The surface this nanobody covers, on a carrier domain-containing protein from Cyanophyceae, is part helix and part loop. Aliphatic and aromatic side chains sit alongside acidic ones, and a stretch of exposed backbone offers hydrogen bonds.

Target sequence: MDNFTIKEIESWLVSQLAEYLKVNSGEIEVSEPFARYIMDSSVAVSLTEKLGKWLGVELEPTLFWEYPTIAQVAQYLESFDCNLEDFAF

Starting nanobody: QVQLVESGGGLVQAGGSLRLSCAVSGRTFRLIDMGWFRQAPGKEREFVAGIRLSSGTTYVADSAKGRFTISRDNAKNSVYLQMDSLKPEDTALYYCAATNRISPYIDTPTSYYSYWGQGTQVTVSS

The two are predicted to dock like this:
């Protein structure tokens, strides 16, 4: 898994949320609270699990309540900036 | 799955030094932190030192400050514990540990770390 940047995390989350809501990606704003888009907690937990799988990490299931916008989630996760290139395999 | 293999333990006189190594292999996920723990006979496993792999930021338990240094070598997929000024009370089985959890809080260091090596024995004689 490559380095993840704020932009990459934001783009991934925008894509996932747009697909879930069946809207264009342009209708998703990274600064809007998830509560505007995500209707129930089971979807938020599922999205957290998908995000963790994509990033190769274990995420707390309360992530989207603690960081309620795509931008805030991306900033938080980028602060753990851990990629496979830091350890050579 | 991820494998952690410790080496470098042994018998050393008080005041001496040892360097422990932990080689990482087989991982299919990101590692966030790595650390060293120790367990003396009849005692609970205790945190010794940790390193955030992304930044290289280190944290050393009070009992080891000024004497132990944790470091990493990314090219060798390895983390090290340099132990100087060893005391008999440092005698323990030393474990390498790793985690792929992203968490802002560490309530108990042992519960934060999910992956463990088999341990390497350090014995400090007086």
């Amino acid at each position: 898994m490559d380095n993840f940047t704020i932009k990459e995390i934001e783009s991934w989350l925008v894509s996932q949320l747009a697909e879930y809501l069946k809207v264009n990606s342009g209708e998703i704003e990274v600064s809007e609270p998830f509560a505007r888009y995500i209707m129930d907690s089971s979807v938020a937990v599922s999205l957290t699990e998908k995000l963790g799988k994509w990033l190769g990490v274990e995420l707390e299931p309360t992530l989207f309540w603690e960081y309620p916008t795509i931008a805030q989630v991306a900033q938080y996760l980028e602060s753990f900036d851990c990629n496979l290139e830091d350890f050579a395999f | 799955q991820v494998q952690l293999v410790e080496s470098g333990g042994g018998l050393v006189q008080a005041g001496g030094s040892l360097r422990l190594s932990c080689a990482v292999s087989g991982r299919t996920f990101r590692l966030i932190d790595m650390g060293w723990f120790r367990q003396a006979p009849g005692k609970e496993r205790e945190f010794v030192a940790g390193i955030r792999l992304s930044s290289g930021t280190t944290y050393v338990a009070d009992s080891a400050k000024g004497r132990f240094t944790i470091s990493r070598d990314n090219a060798k997929n390895s983390v090290y514990l340099q132990m100087d000024s060893l005391k008999p009370e440092d005698t323990a089985l030393y474990y390498c540990a790793a985690t792929n959890r992203i968490s802002p809080y560490i309530d108990t260091p042992t519960s934060y770390y999910s992956y463990w090596g088999q341990g390497t024995q350090v014995t400090v004689s007086s």

Numbering runs sequentially along each chain, without an antibody scheme. All structures are computed, and each effect on binding is a judgment drawn from a predicted interface, not a measurement.

At the start, the binder's CDR1 lies against target G56, V57 and F87, CDR2 meets target F80 through C82, and CDR3 pairs with the backbone of target E58. Each candidate is made from the parent, the best design so far, and compared with it.

R30S, in CDR1, gives a far poorer predicted binder. The arginine rests against target M1, F4, V57 and C82 and hydrogen bonds to the backbones of D2, L55 and C82. With serine, the nanobody cannot be placed reliably. A side chain that short presumably cannot bridge these separate stretches of the target, and R30 stays.

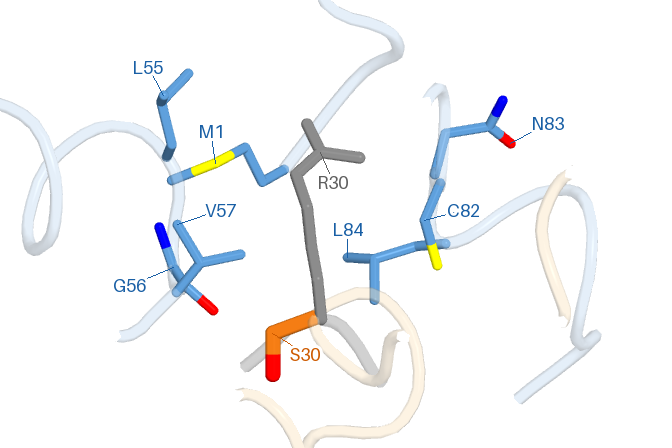
R30S overlaid on the parent's pose, with the old side chain gray, the new one orange, and target residues including M1, L55, V57 and C82 blue. Only one of the repeated predictions is pictured each time, with dashes for its possible hydrogen bonds; the text follows the consensus of the predictions, so the two can differ.

F29L, also in CDR1, is computed to be favorable. Phenylalanine leans on target G56, while leucine only grazes it. The nanobody shifts, bringing its R30, F47 and R52 against target G56, F89 and L84 respectively, while its R27 and L53 leave target F87. The benefit may come from this repositioning more than from leucine itself. This candidate becomes the parent.

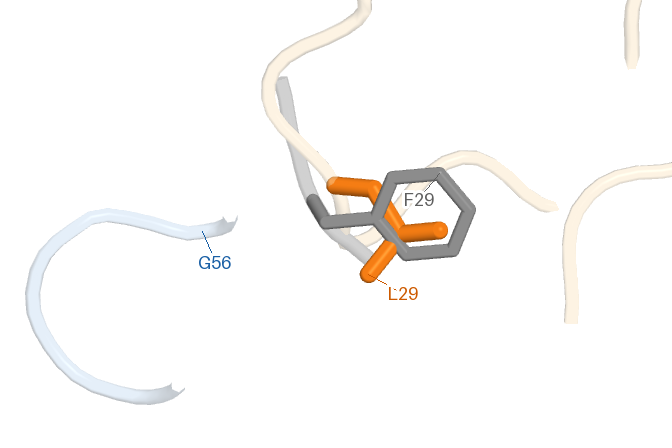
F29L beside target G56, with the two binders superimposed.

The CDR3 substitution N100F is strongly disfavored by the calculation. Asparagine hydrogen bonds to the backbone of target G56, touches V57 and pairs its own backbone with that of E58. The candidate has no dependable binding pose, perhaps because a bulky ring without a polar group fits badly against this loop.

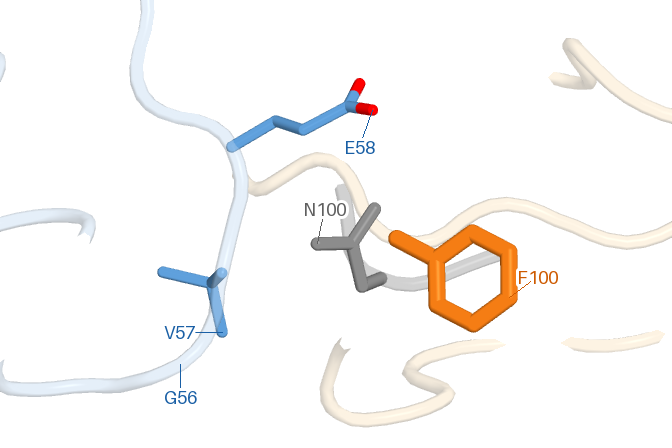
N100F beside target G56, V57 and E58.

I32W, in CDR1, makes a much poorer predicted binder. Isoleucine sits against target V57, and with tryptophan the placement of the nanobody becomes uncertain. The large indole may not fit where the compact side chain does.

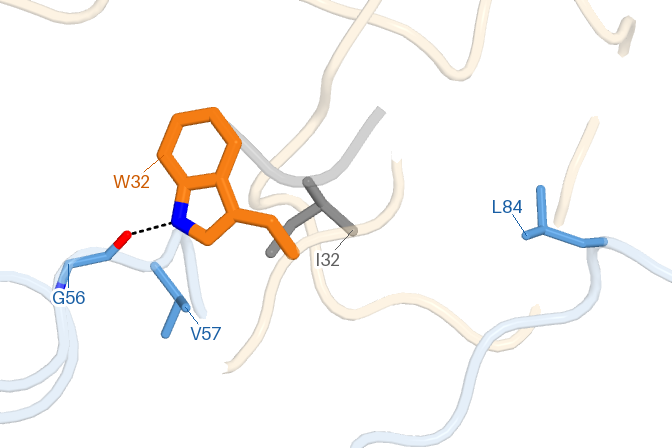
I32W with target G56, V57 and L84.

P104K, in CDR3, is favored by the calculation. Proline only brushes target E60 and Y76, whereas lysine hydrogen bonds to target Y67. Binder R30 also gains a hydrogen bond to target N3. A long, flexible side chain seems to reach a partner that proline cannot, and K104 is carried forward.

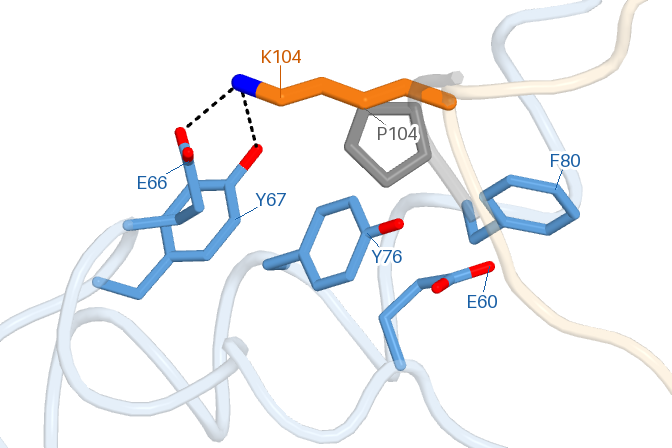
P104K among target E60, E66, Y67, Y76 and F80.

With S55M, in CDR2, predicted binding is essentially unchanged. Serine has no lasting contact, and methionine reaches target C82. The extra contact brings no clear benefit, so the parent keeps serine.

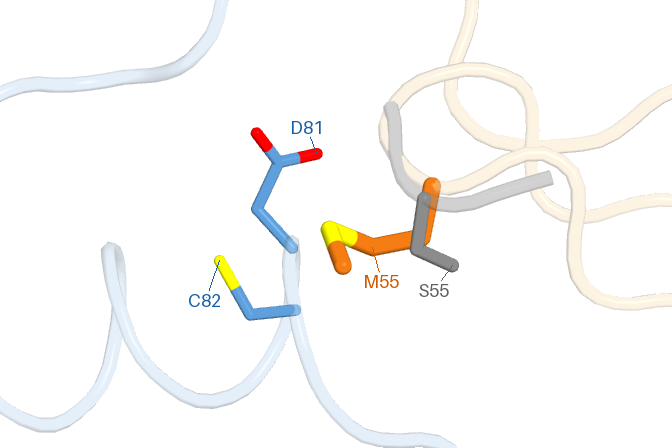
S55M near target D81 and C82.

N100S, in CDR3, is computed to be unfavorable. Serine keeps the backbone pairing with target E58 but loses the hydrogen bond to G56 and the contact with V57. Together with the phenylalanine result, this suggests that asparagine has both the size and the polarity this loop calls for.

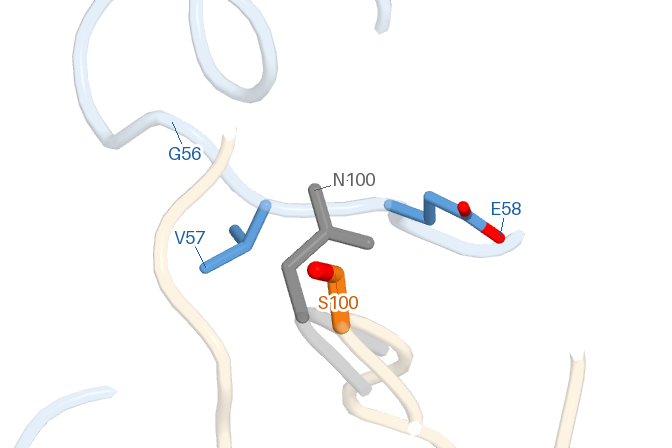
N100S alongside target G56, V57 and E58.

I102M, in CDR3, yields a poorer predicted binder. Isoleucine nestles among target V57, L59, Y76, L77 and F80 while its backbone bonds to that of E58. Methionine keeps the bond but loses Y76 and L77. Though also hydrophobic, its unbranched chain appears to fill the pocket less well.

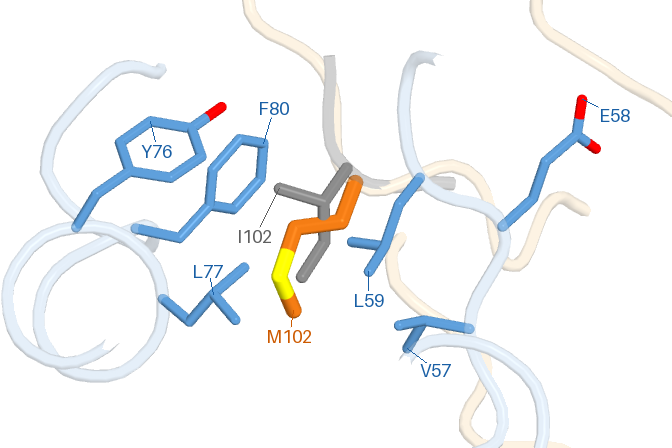
I102M among target V57, L59, Y76, L77 and F80.

At the same position, I102Y is disfavored by the calculation. Tyrosine retains all of isoleucine's partners and adds hydrogen bonds to the backbones of target Y76, L77 and F80. However, binder I32 loses target V57, and binder R52 loses its bond to F80 and its contact with F87. Making room for the ring may cost more nearby than the new bonds repay.

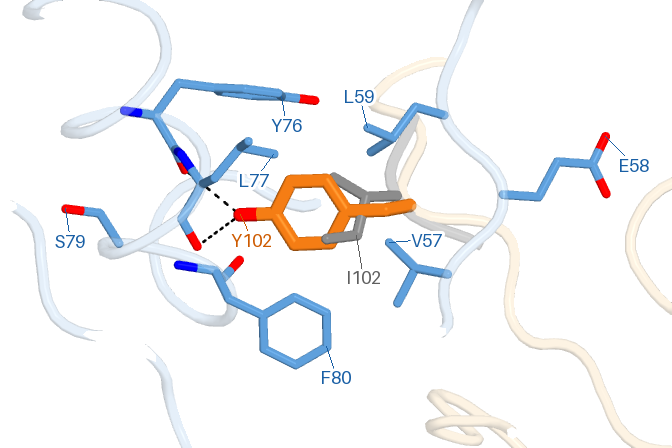
I102Y with target V57, L59, Y76, L77 and F80.

T57I, in the binder's CDR2, is computed to be about neutral. Threonine lies against target L84, while isoleucine only skims D81 and L84. Elsewhere, binder I102 gains target F4, while binder R30 and R52 each give up an interaction. The parent stays as it is.

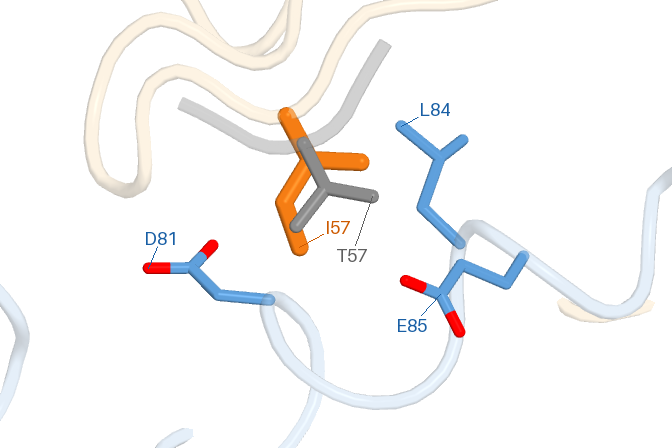
T57I near target D81, L84 and E85.

R52Y, in CDR2, produces a poorer predicted binder. Arginine hydrogen bonds to the backbone of target F80 and lies against L84 and F87. Tyrosine retains only L84, probably because a rigid ring cannot mimic a flexible chain tipped with hydrogen bond donors.

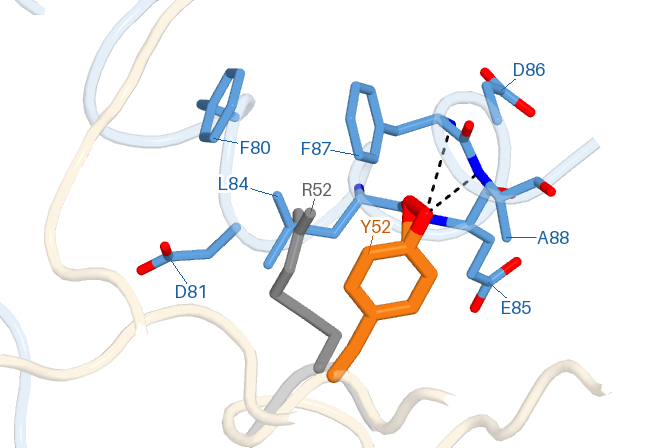
R52Y with target residues including F80, L84 and F87.

The calculation favors T110P, in CDR3. Neither residue makes sustained contact with the target, yet the nanobody moves. Binder S54 now touches target F80 and hydrogen bonds to the backbone of S79, and binder L29 settles against target G56. Binder R52 gives up L84, F87 and its backbone bond to F80. Proline may act indirectly by restricting the shape of CDR3, though the contacts do not establish this. P110 joins the parent.

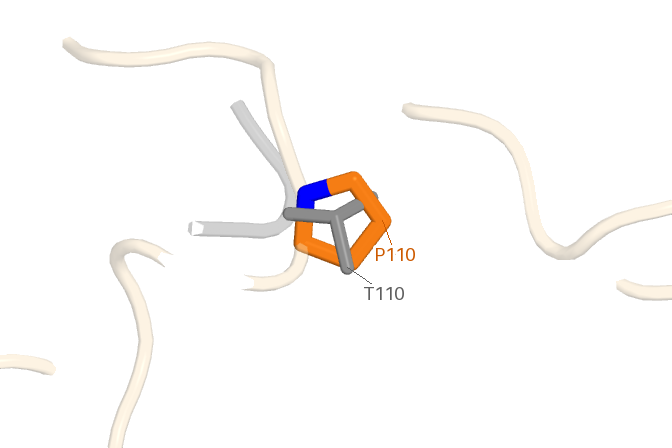
T110P with the two binders superimposed and no target residue near enough to draw.

R52P, in CDR2, is computed to be highly unfavorable. In the current pose, arginine rests on target F80. Proline has no consistent partner, and binder S54 loses its bond to target S79. The substitution removes a long side chain and may also distort the loop.

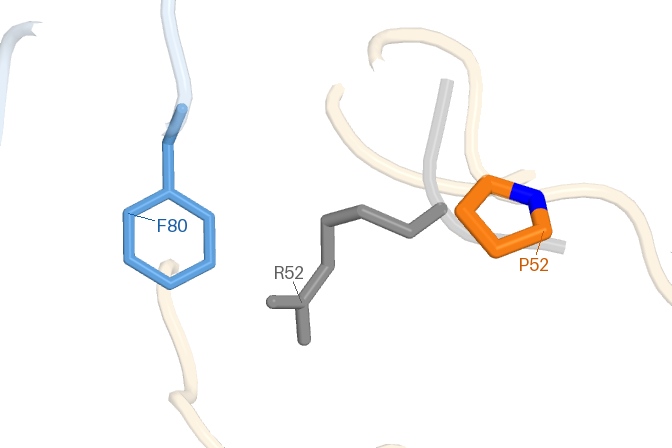
R52P beside target F80.

S55G, also in CDR2, makes little difference to predicted binding. Neither serine nor glycine holds on to the target, and binder N74 loses target L84 at no evident cost. As with methionine, the position looks tolerant, and serine remains.

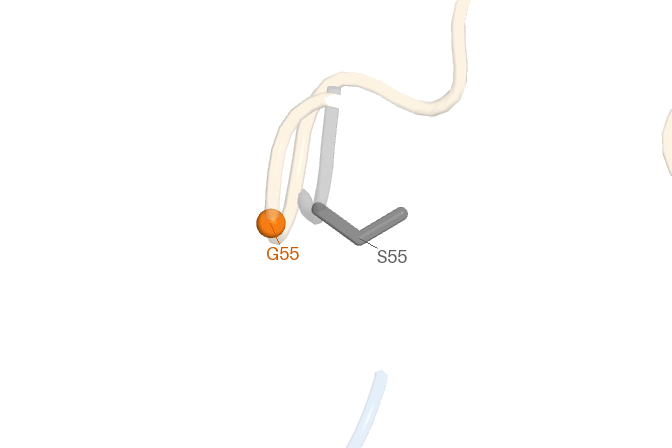
S55G, with no target residue within drawing range.

R52H, in the same loop, gives a far poorer predicted binder. Histidine scarcely reaches target F80, where arginine makes firm contact. Binder I32 and S54 also come away from F80, and the bond from S54 to target S79 disappears. With tyrosine, proline and histidine all falling short, arginine's reach seems to help seat this part of the nanobody.

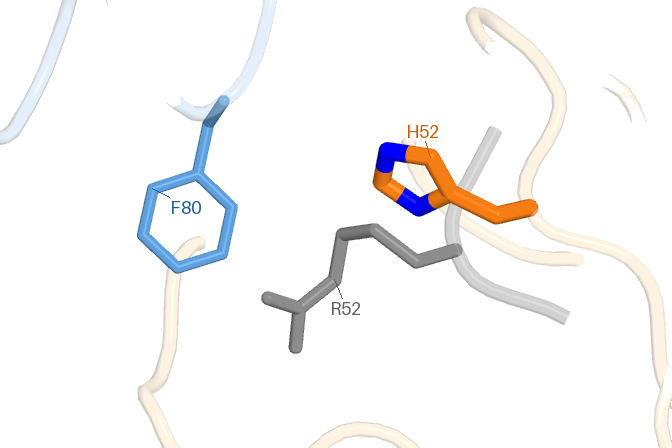
R52H next to target F80.

R101H and Y105D, made together in CDR3, give a better predicted binder. Histidine keeps arginine's contact with target E58 and replaces the salt bridge to E60 with a hydrogen bond. Binder position 105 has no stable contact before or after. Elsewhere, binder R30 gains a salt bridge to target D2, and binder K104 lies against target Y67 and Y76. Neither substitution can be credited alone, and both enter the parent.

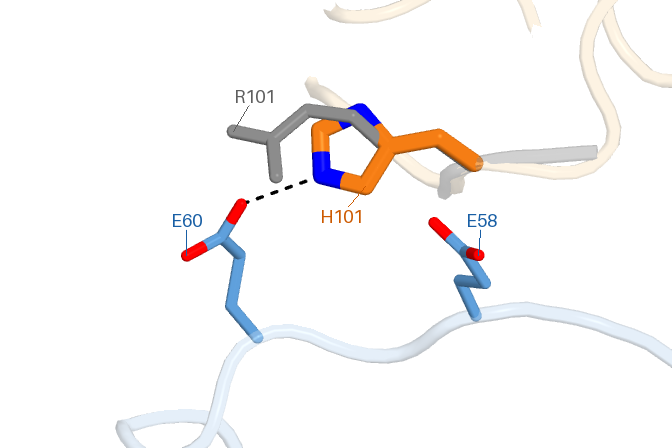
R101H with target E58 and E60.

M34L in CDR1, paired with I102L in CDR3, is heavily disfavored by the calculation. Leucine at 34 loses methionine's contact with target F87. Leucine at 102 keeps target L59, Y76 and F80 but misses V57 and L77. Both changes preserve hydrophobicity, which points to shape as the problem, though their shares cannot be separated.

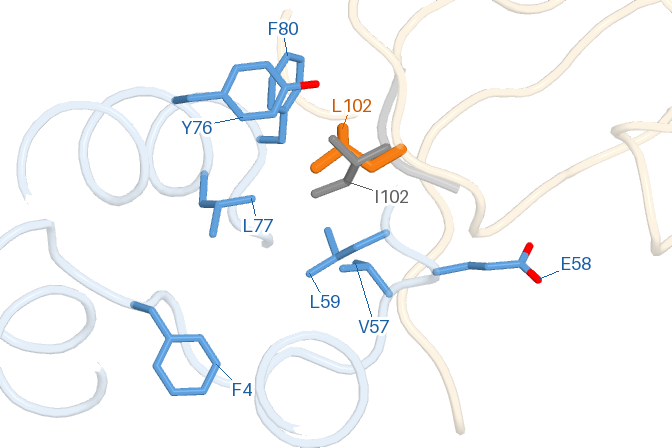
I102L among target residues including V57, L59, Y76, L77 and F80.

I102S, in CDR3, is computed to be very unfavorable. Serine keeps the backbone pairing with target E58 and adds a side-chain bond to that backbone, but of the hydrophobic pocket it touches only F80. Binder R30 also loses its links to target D2 and N3. An extra hydrogen bond apparently cannot make up for a largely empty pocket.

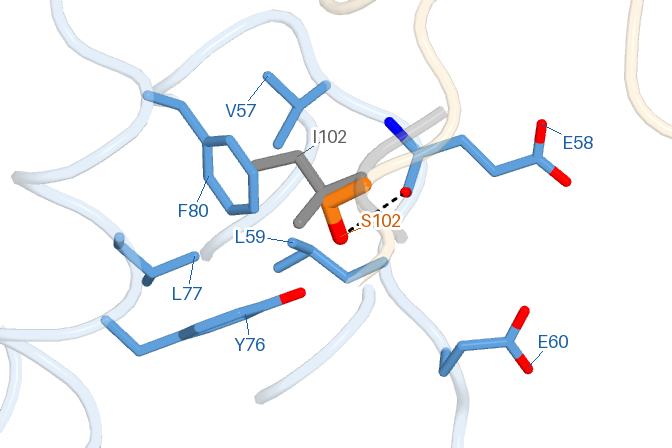
I102S with target V57, E58, L59, Y76, L77 and F80.

The best design overall carries F29L, R101H, P104K, Y105D and T110P. It is a far better predicted binder than the starting nanobody, and its interface is modelled with confidence.

Final sequence: QVQLVESGGGLVQAGGSLRLSCAVSGRTLRLIDMGWFRQAPGKEREFVAGIRLSSGTTYVADSAKGRFTISRDNAKNSVYLQMDSLKPEDTALYYCAATNHISKDIDTPPSYYSYWGQGTQVTVSS

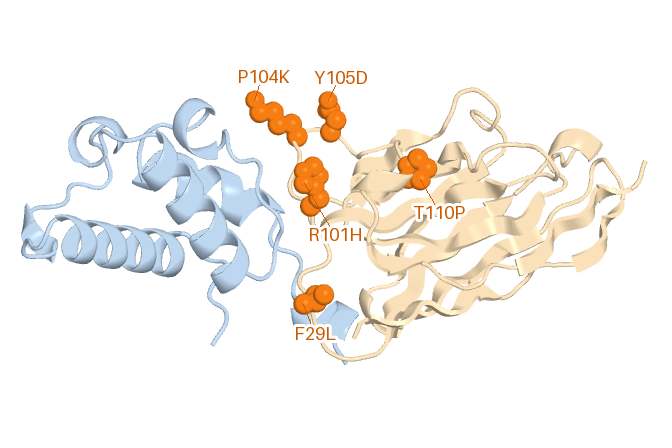
The whole final complex, with the target pale blue, the binder pale orange and the side chains that differ from the start as orange spheres.

Against this target, the predictions favor a CDR3 whose backbone pairs with target E58 through binder positions 100 and 102. Asparagine suits 100, where it bonds to the backbone of target G56. Isoleucine suits 102, filling the pocket of target V57, L59, Y76, L77 and F80. Lysine at 104 reaches target Y67 and Y76. Leucine at 29 and proline at 110 appear to help indirectly, while H101 and D105 are supported only as a pair.

In the other loops, the predictions favor arginine at binder position 30, spanning the target's N-terminus and D81, and at 52, against target F80. They also favor keeping the compact I32 on target V57 and F80. Binder M34 joins V24, L53, N74 and V79 around target F87, although its own contribution is never isolated.

Binder positions 55 and 57 tolerate the changes tried without a predicted gain. The changes to avoid, by these calculations, are shortening R30, replacing R52 with a ring, putting bulky aromatics at 32 or 100, trimming N100, and trading isoleucine's fit at 102 for another shape or extra hydrogen bonds.